Biochemist: The target is the bacterial RNA-binding protein KhpA: MKEFIEYLVKQLVNKPDEVEVDETADNGSFAYKIKVANEDMGIVIGKEGKNIKSIRNLAKSKAIKENIRINIELLETSEVM

The starting design is a nanobody: EVQLVESGGGLVQPGRSLTLSCAASGFTLSGKYAGWYRQAPGKQRELVAAIVYGIINYADSVKGRFTISRDNAKNSIYLQMNSLRPEDTALYYCAAFDPYSLDLYWGQGTQVTVSS

The two are predicted to dock like this:
């Protein structure tokens, strides 16, 4: 799951090296926190949020097939440094 | 309750300037992806300008003419529109991204009309 989300995000962005997806287990489900370079936030979100919603929908479809529950967040941007 | 309220639209002649304002309540804009979209009659809504911290993105059609800014103390974003053209005529929306719902909050829009 983590690698699937990373793959999708890396195909959209200008700085794939800065893409991070943190997986944590939380009370019978998995939380995935996506971090991208500040300049890539607009690309990942997409027009009217369509790109990030499509990533979530694909990931949720995979989660159903794997019989797991997931939550996806796009981390608010901050200086990584 | 989240509300985004746009203002500053109007009817202007080509080559003139306008400043749009968007005030947010129930949602803190600081540190968040926010921006301006526009929809011309018969066209799809398009991104005009977006800001997150010091990172700013403009549509190619407005680069050099429009400037987005944010005032965190007023929880507001602005769009300075210079050298306006008839093709800038559209309904302008303020939008802000919610990192939890993964959706955009939208204002009601403010009309900008540029005609000779």
């Amino acid at each position: 799951m983590k690698e699937f989300i990373e793959y999708l995000v890396k195909q959209l962005v200008n700085k794939p090296d800065e893409v991070e997806v943190d997986e944590t287990a939380d009370n019978g489900s998995f939380a995935y926190k996506i971090k991208v370079a500040n300049e890539d936030m607009g690309i990942v979100i997409g027009k009217e949020g369509k790109n990030i919603k499509s990533i979530r929908n694909l990931a949720k479809s995979k989660a159903i097939k794997e019989n797991i529950r997931i939550n996806i967040e796009l981390l608010e941007t901050s200086e990584v440094m | 309750e989240v509300q985004l309220v746009e203002s500053g639209g109007g009817l202007v002649q080509p080559g003139r300037s306008l400043t749009l304002s968007c005030a947010a309540s129930g949602f803190t804009l600081s540190g968040k992806y926010a921006g301006w979209y526009r929809q011309a009659p018969g066209k799809q809504r398009e991104l005009v300008a977006a800001i997150v911290y010091g990172i700013i993105n403009y549509a190619d059609s407005v680069k050099g003419r429009f400037t987005i800014s944010r005032d965190n103390a007023k929880n507001s974003i602005y769009l300075q529109m210079n050298s306006l053209r008839p093709e800038d005529t559209a309904l302008y929306y303020c939008a802000a991204f919610d990192p939890y719902s993964l959706d955009l909050y939208w204002g009601q829009g403010t009309q900008v009309t540029v005609s000779s």

How does it sit on the target?

Structural biologist: It has no reliably predicted position. All structures and outcomes here come from computational modelling of the interface, and none is experimentally confirmed. Numbering runs sequentially along each chain rather than by an antibody scheme.

Biochemist: What does D103W do, in the binder's CDR3 loop?

Structural biologist: It is expected to hurt, so the start remains the running best. A small acid becomes a bulky aromatic, but neither design settles into a clear position, so contacts cannot explain why.

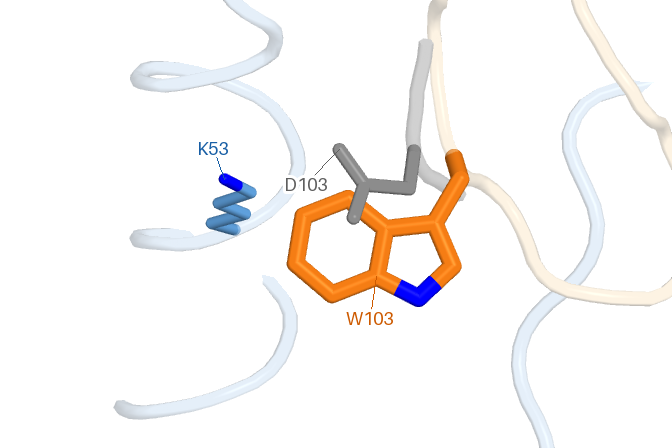
D103W near target K53, with the old side chain gray, the new one orange and target residues blue. These views use one predicted model apiece and draw its polar contacts as dashes; the text goes by what most predictions agree on, which may be fewer bonds.

Biochemist: And G31R+Y33L, in CDR1?

Structural biologist: This candidate is predicted to weaken binding and is dropped. It adds a positive charge and trades an aromatic ring for leucine. Placement remains uncertain, as does the cause.

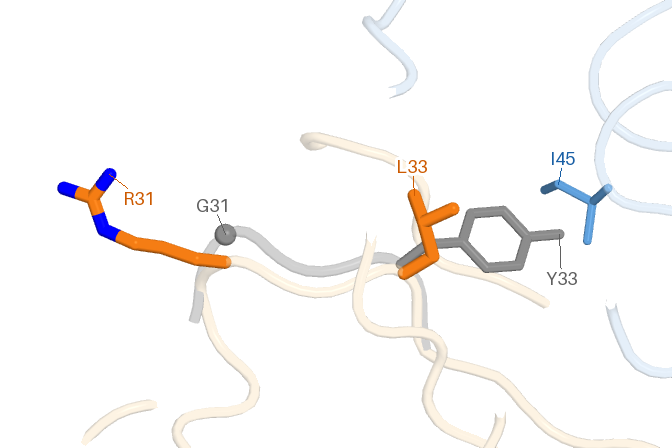
G31R+Y33L near target I45, with the old binder laid onto the new pose.

Biochemist: What about G54S+I55H, in CDR2?

Structural biologist: That is expected to help greatly and becomes the running best. The binder now adopts a defined position, with H55 against the target's helical N38 and E39, and S54 grazing its loop residue E79. Polar side chains plausibly suit this polar patch, though the edits' contributions cannot be separated here.

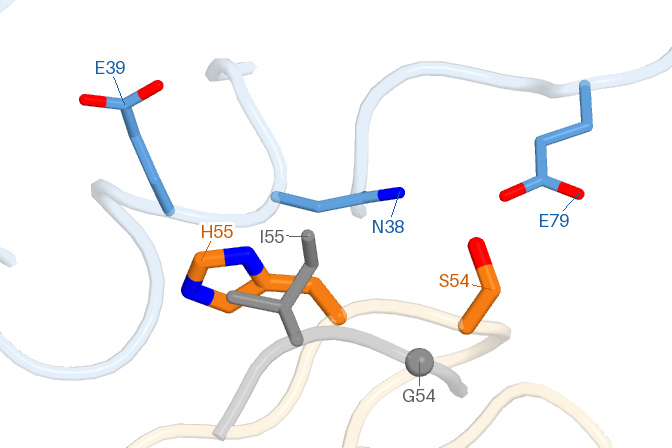
G54S+I55H with target N38, E39 and E79.

Biochemist: From there, H55R+P99V?

Structural biologist: The pair is predicted to weaken binding sharply and is set aside. Beforehand, H55 meets target N38 and E39, while P99 in CDR3 lies against target L75 and forms a backbone-to-backbone hydrogen bond with strand residue L74. Afterward, the binder cannot be placed reliably, and either edit could be responsible.

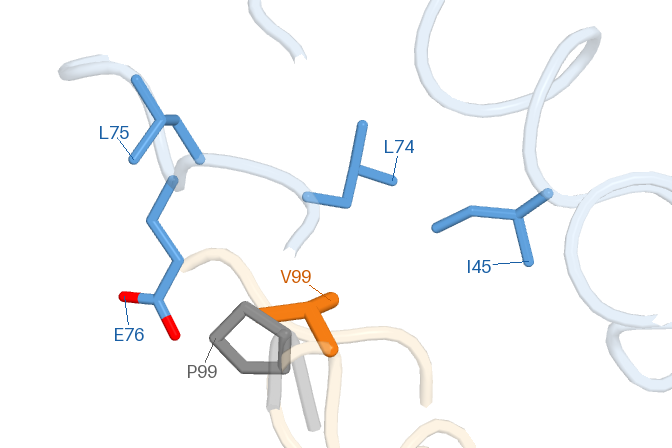
P99V with target I45, L74, L75 and E76.

Biochemist: How does Y53G+P99N fare?

Structural biologist: It is expected to enhance affinity, and both edits carry forward. In CDR2, Y53 touches target E76 and E79 and hydrogen-bonds to E76, whereas G53 only brushes N38 and E79. N99 keeps the backbone bond to target L74 and adds hydrogen bonds to that residue's backbone and to E76. The binder's F97 also reaches target M41. Removing bulk or replacing rigid proline may let the loops settle better.

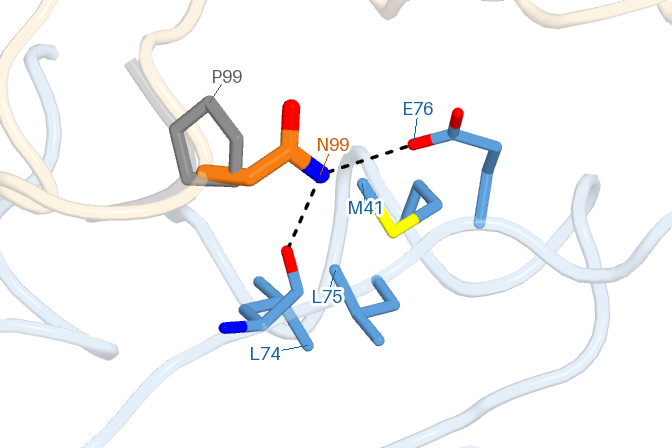
P99N with target M41, L74, L75 and E76.

Biochemist: What happens with N99D+Y100D, in CDR3?

Structural biologist: It is expected to reduce affinity substantially, so the running best stands. N99's hydrogen bonds and Y100's contact with target E73 give way to an uncertain placement. Two new acids near the target's E73 and E76 probably cause repulsion.

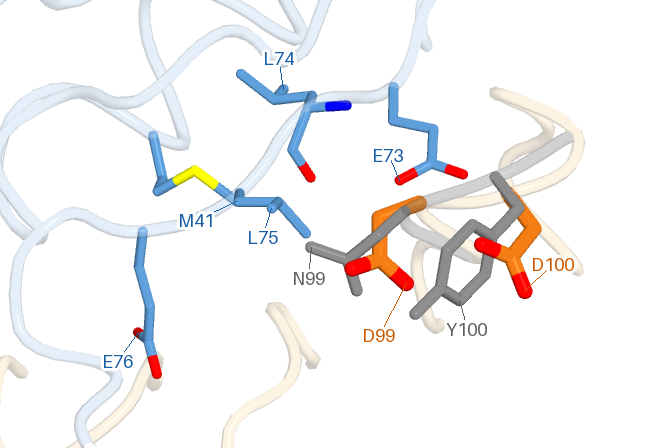
N99D+Y100D with target M41, E73, L74, L75 and E76.

Biochemist: And F97D, in the same loop?

Structural biologist: That is expected to hurt badly and is not kept. F97 nestles among the target's M41, I45, I52 and L74, while the aspartate variant has no dependable position. A short, charged side chain is presumably ill suited to that hydrophobic patch.

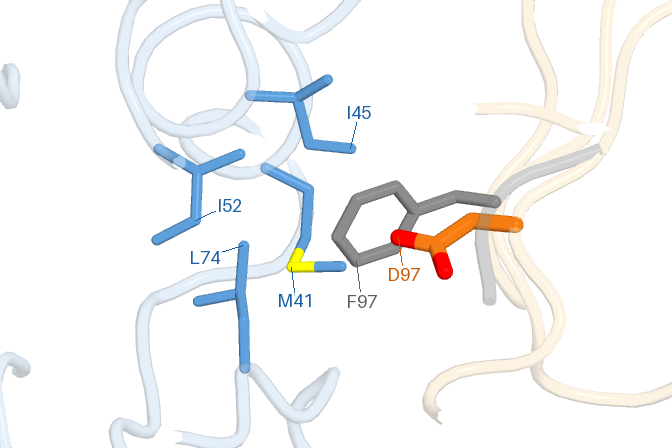
F97D laid onto the earlier design's pose, with target M41, I45, I52 and L74.

Biochemist: What does S54K do in CDR2?

Structural biologist: Predicted binding is about unchanged, so serine stays. S54 hydrogen-bonds to target E79 through its backbone and side chain, whereas K54 makes no lasting contact. Those bonds therefore seem dispensable, and a nearby acid does not guarantee lysine a salt bridge.

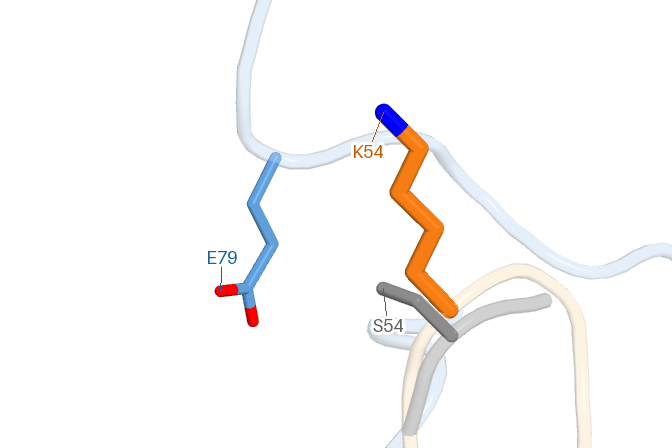
S54K with target E79.

Biochemist: How about F97V?

Structural biologist: It is predicted to weaken binding greatly, so phenylalanine stays. Of the target's hydrophobic patch, valine reaches only I45. The binder's V52 loses target E76, and N99 loses its L75 contact and E76 hydrogen bond. New contacts from binder G31 to target T77 and binder L102 to target L74 do not compensate. Valine appears too small, despite being hydrophobic.

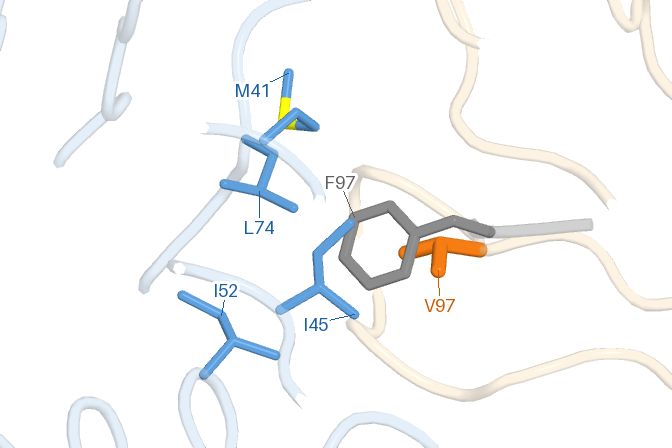
F97V with target M41, I45, I52 and L74.

Biochemist: And S54K+N99M?

Structural biologist: Expected affinity stays about level, and neither edit is kept. K54 trades serine's hydrogen bonds for contact with target E79 and M81. M99 retains the backbone bond to target L74 and rests against L75 and E76, while neighboring contacts rearrange. This suggests that asparagine's side-chain hydrogen bonds are replaceable.

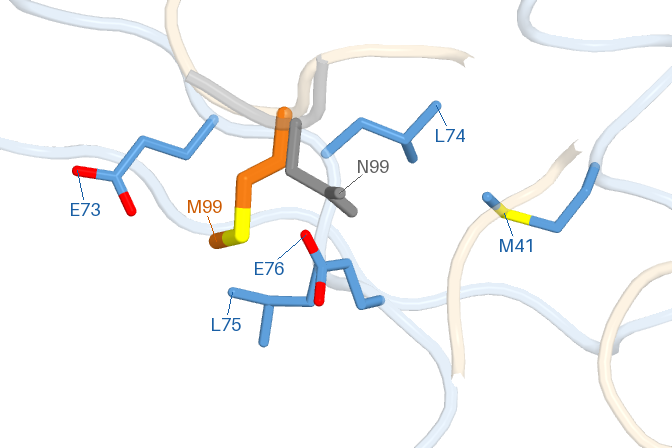
N99M with target M41, E73, L74, L75 and E76.

Biochemist: What about N99Q?

Structural biologist: This edit is predicted to strengthen binding and joins the running best. Q99 keeps the backbone bond to target L74 and leans on E76, giving up asparagine's other hydrogen bonds. The binder's G31 gains a backbone bond with target T77, K32 meets target E76, and V52 shifts from E76 to T77, although F97 loses target M41. The longer amide may seat the loops better, but S54K+N99M shows the same shifts without a gain, so contacts explain this only partly.

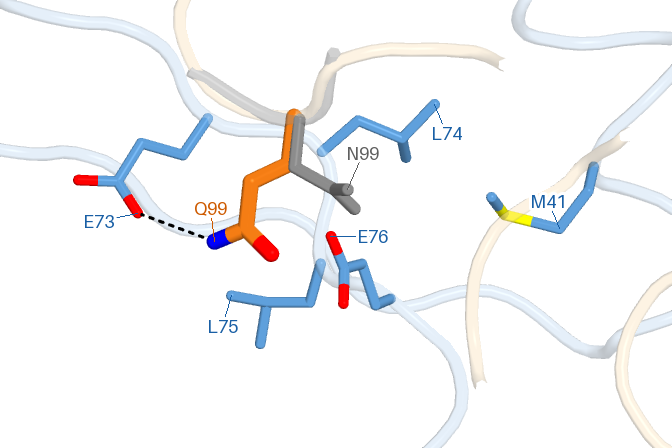
N99Q with target M41, E73, L74, L75 and E76.

Biochemist: On that background, F97M?

Structural biologist: It is expected to reduce affinity steeply and is discarded. F97 sits against target I45, I52 and L74, but with methionine the binder has no clear placement. A flexible hydrophobic chain apparently cannot stand in for the broad, rigid ring.

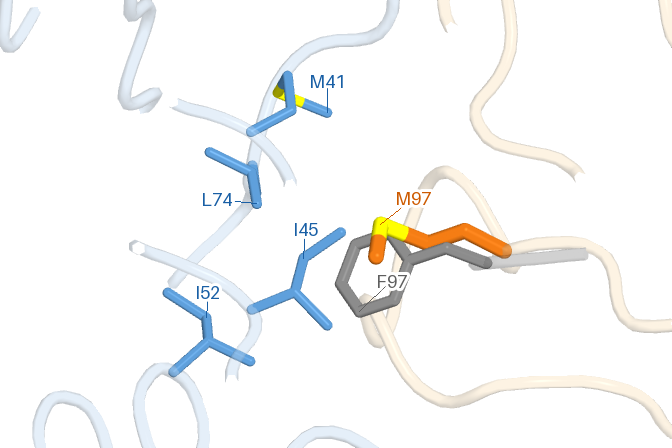
F97M laid onto the earlier design's pose, with target M41, I45, I52 and L74.

Biochemist: What does H55T do in CDR2?

Structural biologist: It is expected to hurt considerably, so histidine remains. Threonine still touches target N38 and E39 and even adds a hydrogen bond to N38. However, the binder loses G31's bond to target T77 and S54's bonds to target E79. Since S54K tolerates losing the latter, histidine may matter more for how the loops sit as a whole.

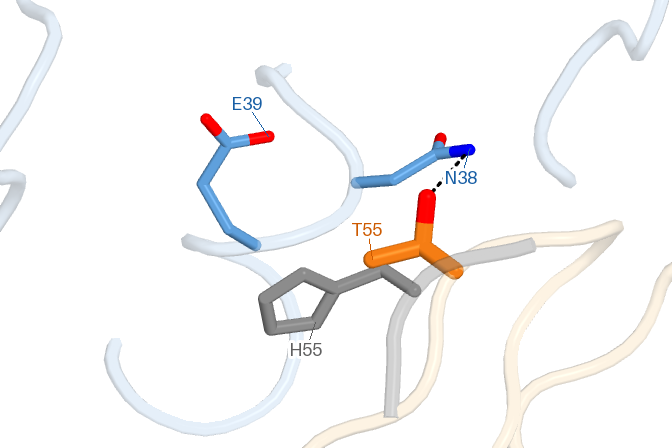
H55T with target N38 and E39.

Biochemist: And S30D+G53D, across CDR1 and CDR2?

Structural biologist: This candidate is predicted to weaken binding markedly and is dropped. Position 30 makes no persistent contact either way. Where G53 only skims the target, D53 presses its negative charge close to target E79, and the binder's G31, K32 and V52 lose contacts with target E76 and T77. Repulsion is a plausible cause, though G53D is not isolated.

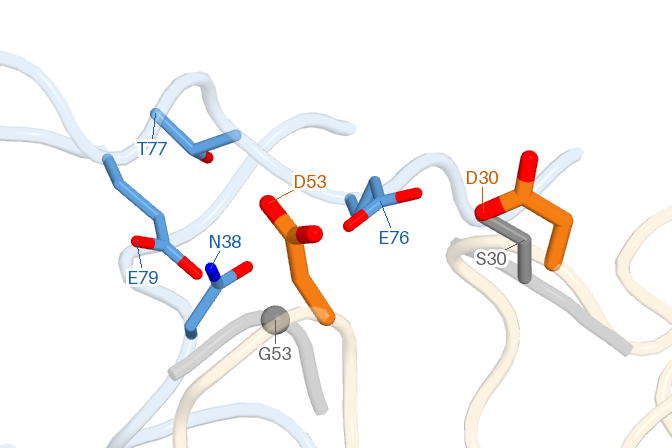
S30D+G53D with target N38, E76, T77 and E79.

Biochemist: How does Y33I+Q99H fare?

Structural biologist: It is expected to reduce affinity greatly, and neither edit stays. In the running best, Y33 covers the target's helical M41, G42 and I45, and Q99 engages its L74 and E76. The variant finds no convincing position, which could reflect the ring lost at 33, the ring added at 99, or both.

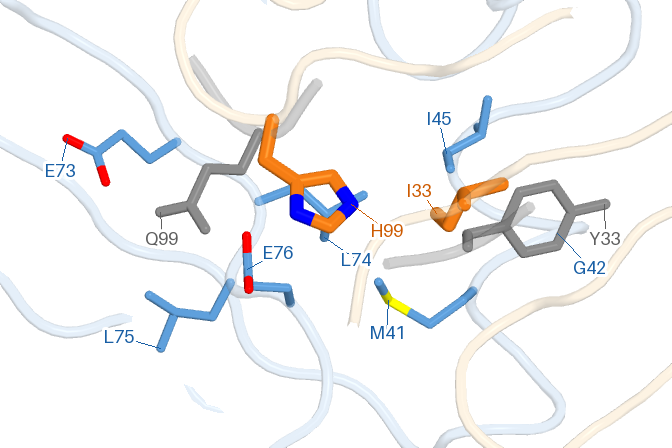
Y33I+Q99H with target M41, G42, I45, L74 and E76.

Biochemist: What about Y100W+L104S, in CDR3?

Structural biologist: Together they are expected to hurt severely and are set aside. Y100 lies along target E73 and L104 along target E48, but after the edits placement becomes uncertain. Tryptophan may be too bulky, or serine too small to cover the glutamate's carbon chain.

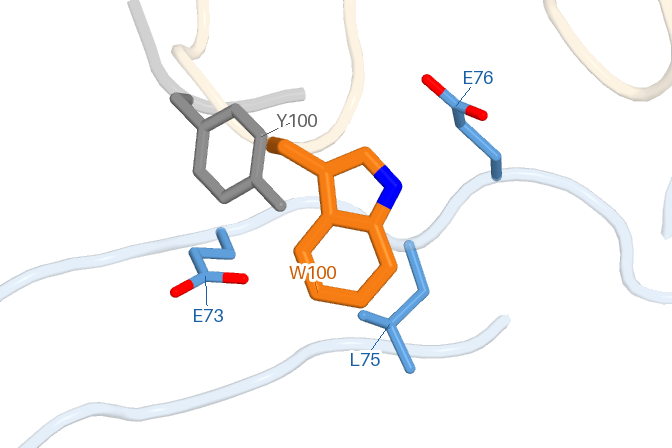
Y100W laid onto the earlier design's pose, with target E73, L75 and E76.

Biochemist: And F97V, now with Q99 present?

Structural biologist: It is again predicted to weaken binding greatly, so F97 stays. In place of the ring's contacts with target I45, I52 and L74, there is now no trustworthy arrangement at all. The need for a large side chain seems to hold on both backgrounds.

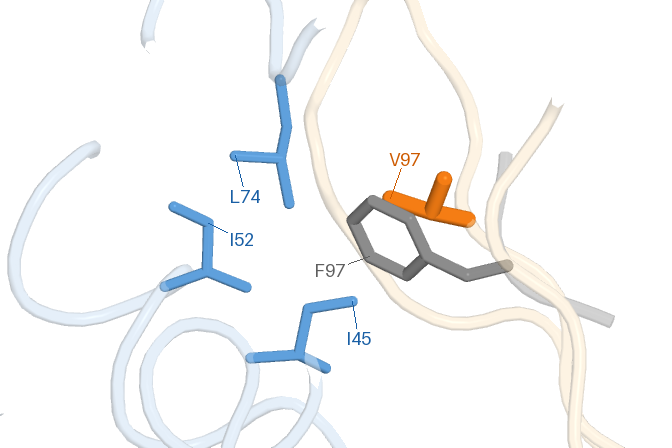
F97V with target I45, I52 and L74.

Biochemist: What does Y33M do in CDR1?

Structural biologist: It is expected to reduce affinity sharply, and tyrosine is retained. Y33 rests on target M41, G42 and I45, whereas the methionine variant cannot be placed with confidence. A flat ring probably fits the shallow surface that glycine leaves on a helix.

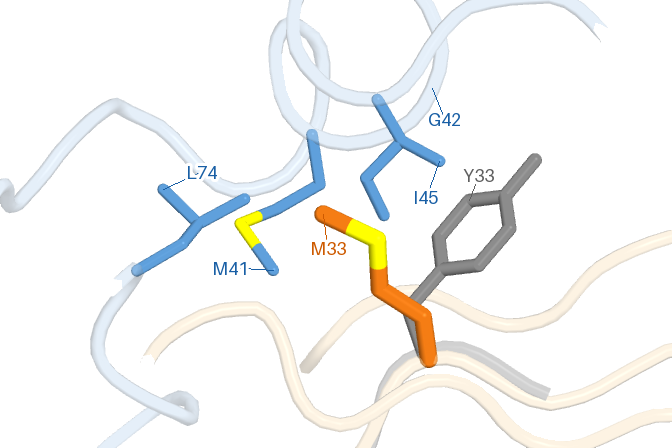
Y33M laid onto the earlier design's pose, with target M41, G42, I45 and L74.

Biochemist: Which candidate ranks highest overall?

Structural biologist: The one carrying Y53G+G54S+I55H+P99Q relative to the start. It has a confidently modelled interface and is predicted to bind far more strongly than the starting design.

Its sequence is: EVQLVESGGGLVQPGRSLTLSCAASGFTLSGKYAGWYRQAPGKQRELVAAIVGSHINYADSVKGRFTISRDNAKNSIYLQMNSLRPEDTALYYCAAFDQYSLDLYWGQGTQVTVSS

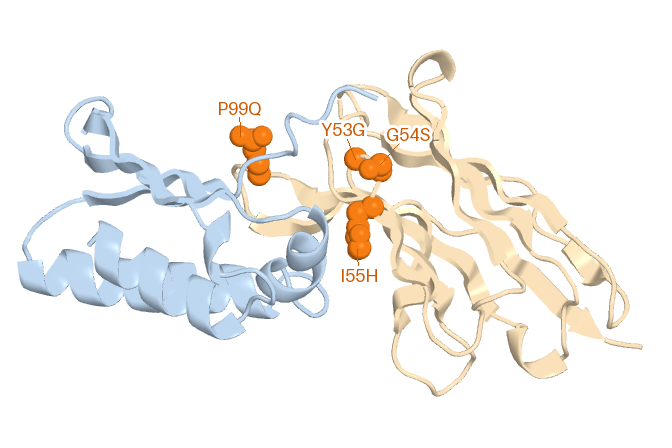
The whole final complex, with the target pale blue, the binder pale orange and side chains that differ from the start as orange spheres.

Biochemist: So what does this target want from a binder?

Structural biologist: The predictions favor aromatic rings on its hydrophobic surface: binder F97 against target I45, I52 and L74, and binder Y33 over target M41, G42 and I45. They favor histidine over threonine at binder position 55, beside target N38 and E39. At 99 they favor glutamine, with its backbone bonded to target L74 and its side chain by E76. Glycine suits 53, though it is never assessed alone, and 54 accepts serine or lysine.

Around this core, the modelled complex pairs opposite charges: binder K32 with target E76, framework R45 with target E48, and binder D103 with target K53. The binder's Y100, L102 and L104 add packing, though none of these surrounding contacts is isolated in a well-placed design.

The predictions disfavor smaller, flexible or charged replacements for F97, losing the ring at 33, and, judging from paired edits, new acids facing the target's E73, E76 and E79. Overall, they favor good shape and compatible charge over simply adding hydrogen bonds.